# Shaping a minibinder interface against a HigA-family antidote protein

## The starting design and its site

The starting design was a helical minibinder of 92 residues, set against a bacterial addiction module antidote protein of the HigA family.

Target sequence: MRMRRKPTTPGEILSEEFLKPMKMTQGQLARHLGCDVKVINRIVNGRSSVTAEMAIKLAAAFGTTPEFWLNAQQAVNLYKASLKVKKRPRPLSKAG

Starting binder sequence: SLLKLLDSKEGDIMFIRLFMRFVFNNGEPSNDPKILKKIKKYGKTFEKYYKLIGKKKGKLSDKDHKKIKKDLKEILKDEDFAAWIRKNIISN

Predicted structure:
Amino acid sequence: MRMRRKPTTPGEILSEEFLKPMKMTQGQLARHLGCDVKVINRIVNGRSSVTAEMAIKLAAAFGTTPEFWLNAQQAVNLYKASLKVKKRPRPLSKAG
Amino acid sequence: SLLKLLDSKEGDIMFIRLFMRFVFNNGEPSNDPKILKKIKKYGKTFEKYYKLIGKKKGKLSDKDHKKIKKDLKEILKDEDFAAWIRKNIISN
């Protein structure tokens, strides 16, 4: 993953690559997944992370792997953390 | 599955977009040098069609769709690359 570049969030991917092309509403997806529509809305708007449980549900619904969603979330998490970590610690041991 | 995805025009487009989203988000999308080399090699074709899809706003000609499907099927004959796709992007 490249540091400091703002990644596409899982919510943006869900909205732009799945919901919009399929003409599926957040409510329809939420009913299919058995969750509250607010859960989907928070993911789409980037206010909540995609959990492993949700990644499994999205993967099953859309034919992706769970890893696809978790990887996208990891990119967001690392990006946000990179803004907070001003100075990286030195390695504890010399790499070969 | 990957084979079912490639049975439709919509599936081909979705696959290209998902691949490009994954690669965009990951500066080093694999820690296996052999796979990374394949991503770079085949990525040129994915990027070409991603740009075409964007330029035409998803309204590709039948000729375009046929060309895309042919190229994707050829790329996926690389079993190591196809396995990486199935692990990271599109399930069986």

All structures were computer models, and effects on binding were predicted from them rather than measured.

Binder helix 2 supplied most of the side-chain contacts. Its M14, L18 and F22 covered a hydrophobic patch formed by target F18 and F68, while its R17 and R21 formed salt bridges with target E17. At the end of that helix, F24 lay against target R5, and N25 sat by target P7 and A75, hydrogen bonding to the backbone of target T8. Near the binder's C-terminus, N88, I89 and S91 made hydrogen bonds, largely through backbone atoms, along target G63 to F68.

Each mutant was built on the current lead, initially this design, and compared with it.

## Helix 2 and its flanking loops

The binder with G27P was predicted to outbind the starting design and became the current lead. Neither residue at this loop position held a contact with the target, but binder R21 now rested against target E17, and binder F24 against target P7. Proline restricts the backbone and may have steadied the end of helix 2.

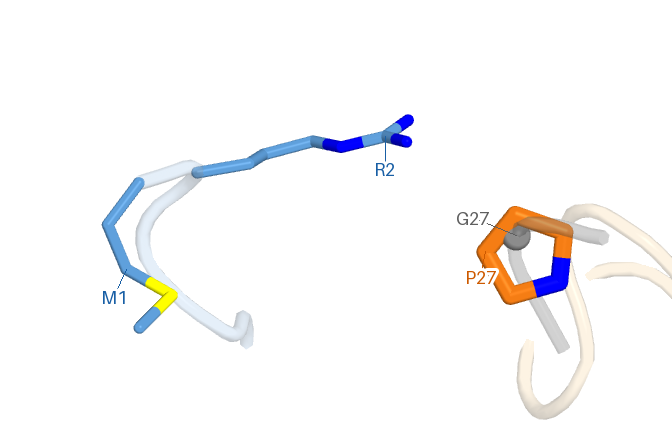
G27P with target M1 and R2, showing the old residue in gray, the new one in orange and target residues in blue. In every panel, a dashed line is a polar contact in that particular model; the text goes by what most predictions agree on, which may be fewer bonds.

The combination of S8N, D12L and M14R was likely an improvement in the models and was carried forward. Binder positions 8 and 12 stayed off the interface, R14 lay against target F18 as methionine had, and binder R21 lost its packing with target E17. Arginine's long aliphatic stem can substitute for methionine, but the gain could not be assigned to any one mutation.

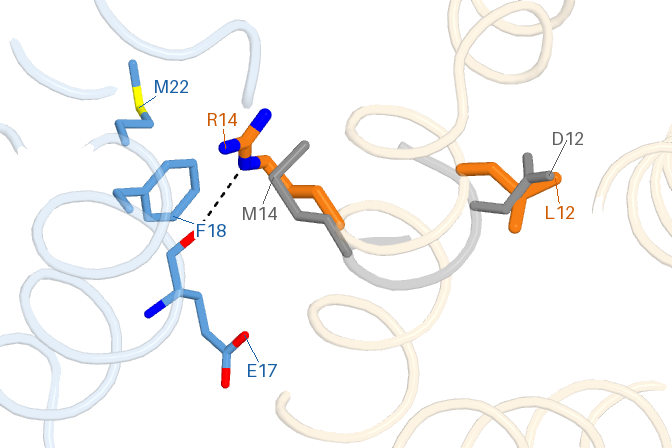
M14R and D12L with target E17, F18 and M22.

The mutant carrying R14Y, N25Y and I90S seemed, by prediction, to bind far less strongly than the current lead and was discarded. It could not be placed reliably on the target, so its contacts were unknown. Tyrosine may have been too bulky for the niche where binder N25 bonded to target T8, although replacing R14, or the more peripheral I90, could also have contributed.

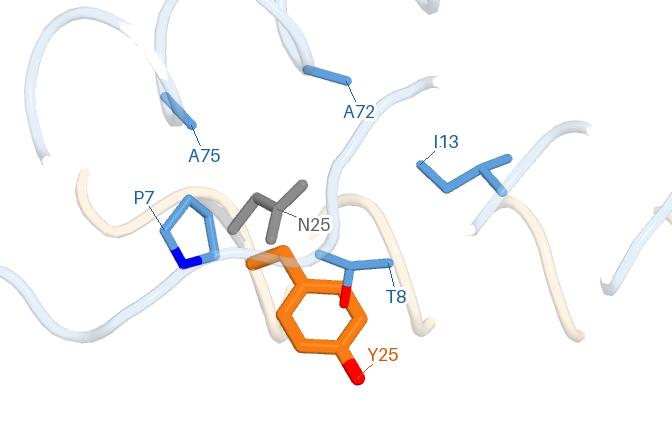
N25Y, laid onto the earlier design's pose, with target P7, T8, I13, A72 and A75.

Together, F24H and G54D made the binder's computed binding better, and both were kept. Like phenylalanine, H24 lay against target R5 and P7, but its side chain also hydrogen bonded to target R5 and the backbone of K6. A polar ring plausibly suited this exposed loop. Binder position 54, in helix 3, made no lasting contact, though its contribution was not tested separately.

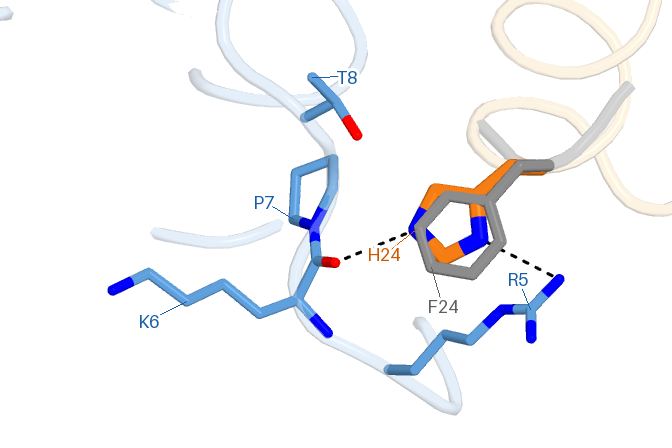
F24H with target R5, K6, P7 and T8.

With F15L, H24N and P29G, the binder was expected to underperform the current lead, which was retained. N24 only grazed target R5, giving up the histidine's packing and hydrogen bonds. Packing also lapsed between binder R21 and target T8, and between binder F22 and target F68. Polarity without a ring appeared insufficient at position 24, although positions 15 and 29, both off the interface, might have acted indirectly.

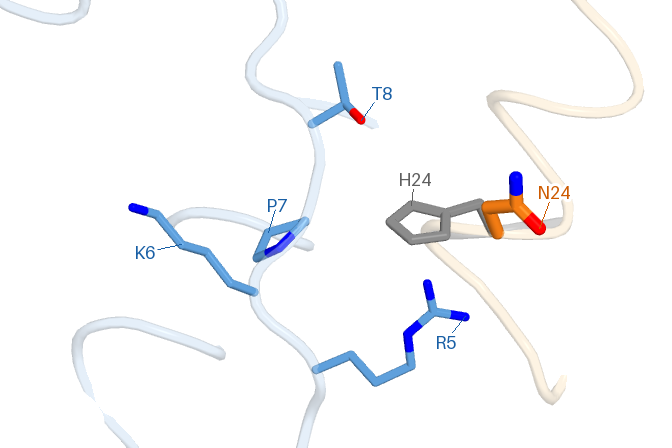
H24N with target R5, K6, P7 and T8.

## The binding face and the surrounding scaffold

The pair K66E and D80E was likely a wash in predicted binding and was not adopted. These positions, in binder helices 4 and 5, did not engage the target before or after mutation, which probably explained why even a charge reversal was tolerated.

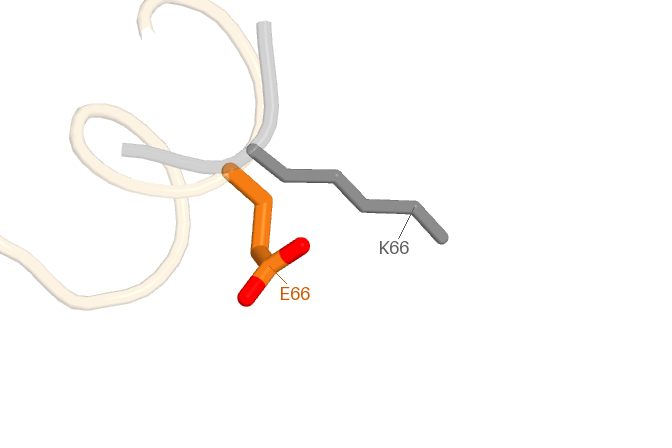
K66E, with no target residue near enough to draw.

In the models, the mutant with N25Y, E28V and N88H appeared to bind far more weakly than the current lead, and it was dropped. Y25 leaned on target T8 but lost the asparagine's hydrogen bond there and its packing with target P7 and A75. Nearby, binder H24 lost its packing with target R5 and its bond to K6, and binder R21 parted from target I13.

New contacts from binder H88 to target F68 and N71, and from binder N26 to target A75, did not compensate, while position 28 stayed clear of the target. Both mutants containing N25Y had thus fared very poorly, suggesting that the site needed a small polar residue, though neither isolated that mutation.

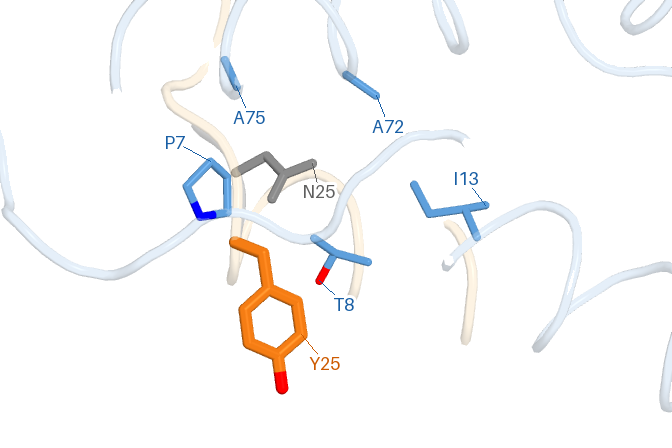
N25Y with target P7, T8, I13, A72 and A75.

N92A made no appreciable difference to predicted binding and was not kept. The binder's terminal residue had no stable contact in either form, and new packing between binder S91 and target T65 brought no evident benefit.

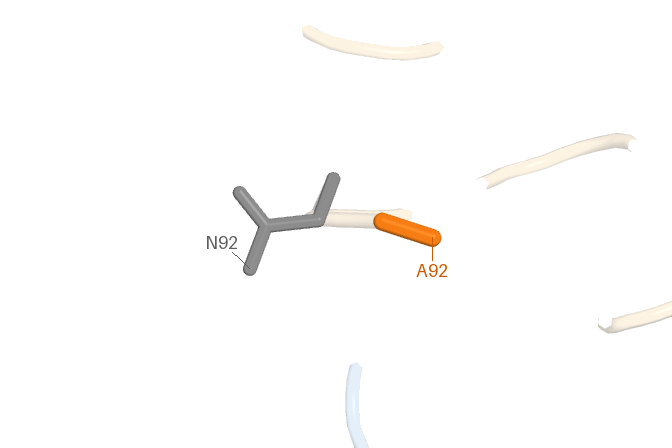
N92A, with no target residue close enough to show.

The binder with K40E was computed to match the current lead, so K40 remained. Neither lysine nor glutamate at this helix 3 position engaged the target.

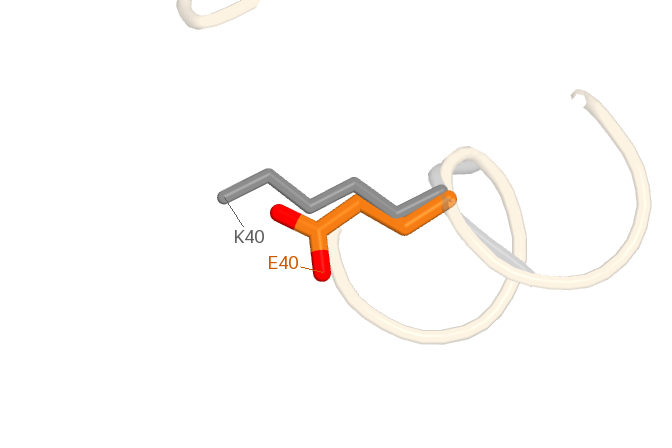
K40E, with no target residue within drawing range.

Combining R14K, L18Y and R86K was likely a large setback for modelled binding, and the mutant was rejected. No dependable bound arrangement emerged. Binder L18 had occupied the centre of the interface, against target E17, F18 and F68, where a larger ring bearing a hydroxyl might fit poorly. However, the mutant also replaced binder R14, which in the current lead bonded to the backbone of target E17, and R86, which skimmed target T65.

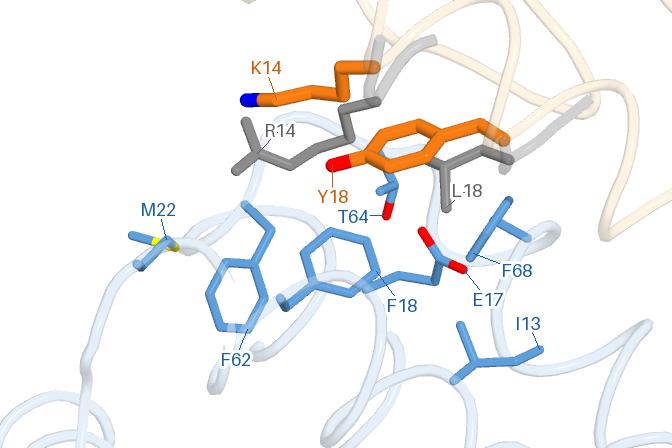
L18Y and R14K with target residues including I13, E17, F18 and F68.

The L36R mutant seemed to bind about as strongly as the current lead in the predictions and was set aside. This helix 3 position stayed out of contact whether hydrophobic or charged.

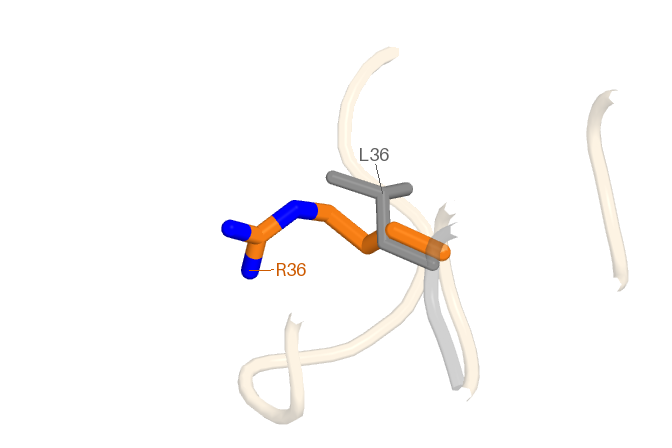
L36R, with no target residue near enough to draw.

R14E, R86E and K87M together made predicted binding far worse and were not retained. E14 merely brushed target F18 and F62, losing the arginine's close packing and its bond to the backbone of target E17. Binder positions 86 and 87 remained at the fringe, near target T65. Every mutation removed a positive charge, so poorer electrostatics near target E17 and E67 may have compounded the lost packing.

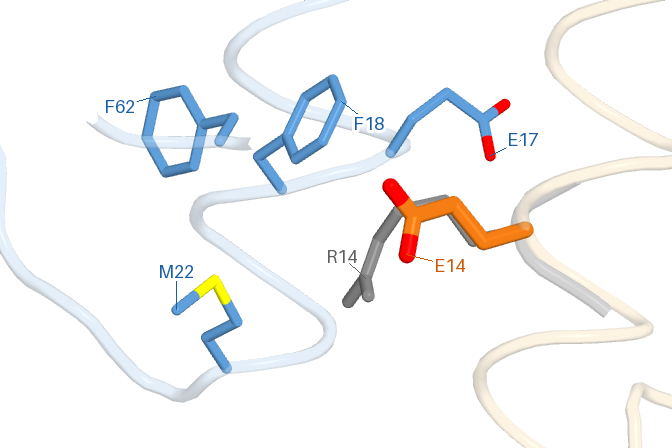
R14E with target E17, F18, M22 and F62.

The binder with L3E and L36R was predicted to equal the current lead, which stayed in place. Neither position, in helices 1 and 3 respectively, engaged the target. A hydrogen bond appeared between the backbone of binder K87 and target T65, without apparent advantage.

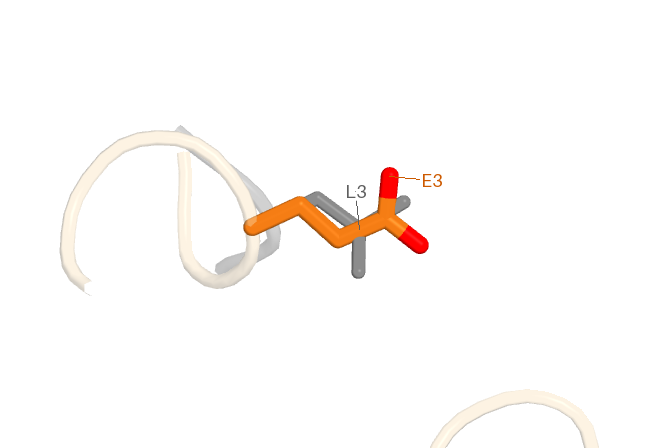
L3E, with no target residue close enough to show.

## Helix 2 and the C-terminal segment

G11R was likely an improvement in computed binding, and this mutant became the current lead. Position 11, early in binder helix 2, had no persistent contact before or after, so contacts did not explain the gain. Replacing glycine may have stabilised the helix, or the added charge may have favored the approach to acidic target residues.

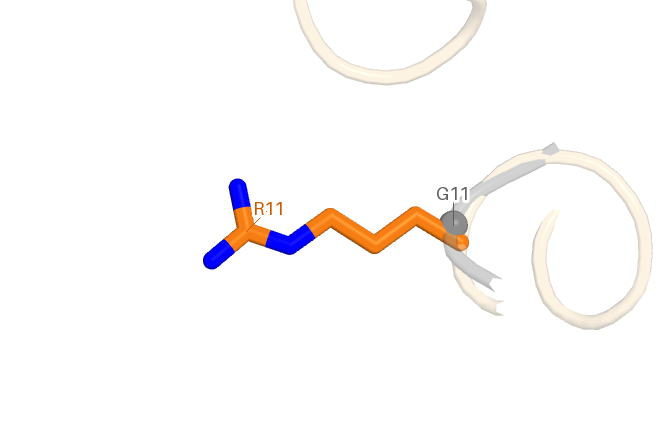
G11R, with no target residue within drawing range.

The I90T mutant appeared in the models to bind about as well as the current lead and was not carried forward. Where isoleucine had only lightly met target G63 to T65, threonine hydrogen bonded to the G63 backbone. Backbone bonds from binder N88, I89 and S91 to target F68, T65 and G63, respectively, were lost, suggesting an exchange of interactions with little net effect.

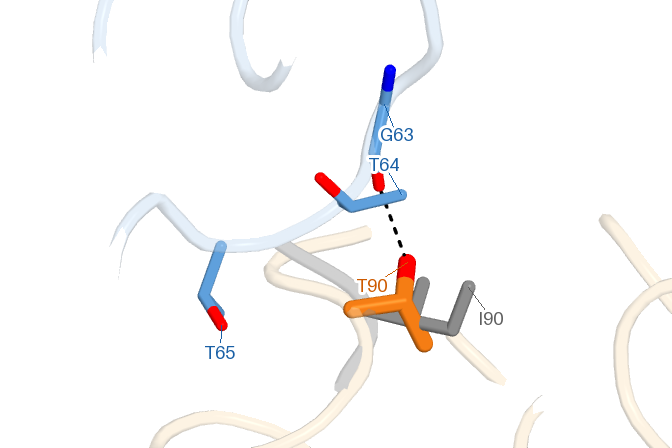
I90T with target G63, T64 and T65.

R14M, F22Q and H24N jointly made the binder's expected binding worse, and none was kept. M14 still lay against target F18 but could not preserve the bond to target E17. Q22 retained target N71 while losing F68, and N24 disengaged from the target. Binder N88 gained a bond to target N71 but lost its backbone bond with F68, while binder I89 lost its packing with target F68 and a bond to T65. The cost could not be apportioned, although H24N had again accompanied a decline.

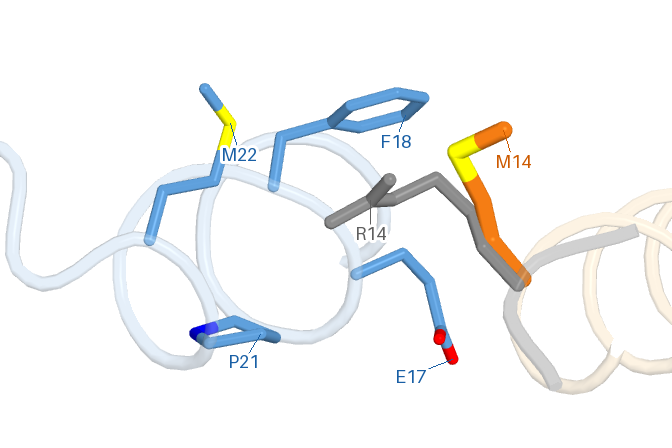
R14M with target E17, F18, P21 and M22.

## The interface as a whole

The best design overall carried S8N, G11R, D12L, M14R, F24H, G27P and G54D. It was predicted to bind far better than the starting design, with a confidently modelled interface.

Final binder sequence: SLLKLLDNKERLIRFIRLFMRFVHNNPEPSNDPKILKKIKKYGKTFEKYYKLIDKKKGKLSDKDHKKIKKDLKEILKDEDFAAWIRKNIISN

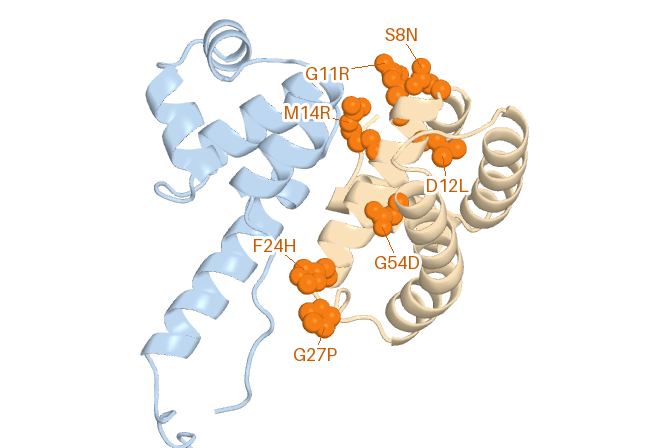
The final complex, with the target in pale blue, the binder in pale orange and side chains differing from the start as orange spheres.

The predictions favored a helix presenting hydrophobic L18 and F22 to the patch around target F18 and F68, with binder R17 and R21 pairing with target E17, although those arginines were never varied. Binder position 14 appeared to need a long side chain against target F18, preferably an arginine that could also hydrogen bond. The target's R5 to T8 loop was best met by a polar ring at binder position 24 and a compact amide at 25. Binder K87, N88, I89 and S91 completed the interface along target G63 to F68, mainly through backbone hydrogen bonds.

Away from direct contact, the models favored proline over glycine at binder position 27 and arginine over glycine at 11, and tolerated several charge changes elsewhere in the scaffold. They argued against tyrosine at 18 or 25, glutamate or tyrosine at 14, glutamine at 22, asparagine at 24, and loss of positive charge at 86 and 87, with the caution that each was seen only alongside other mutations.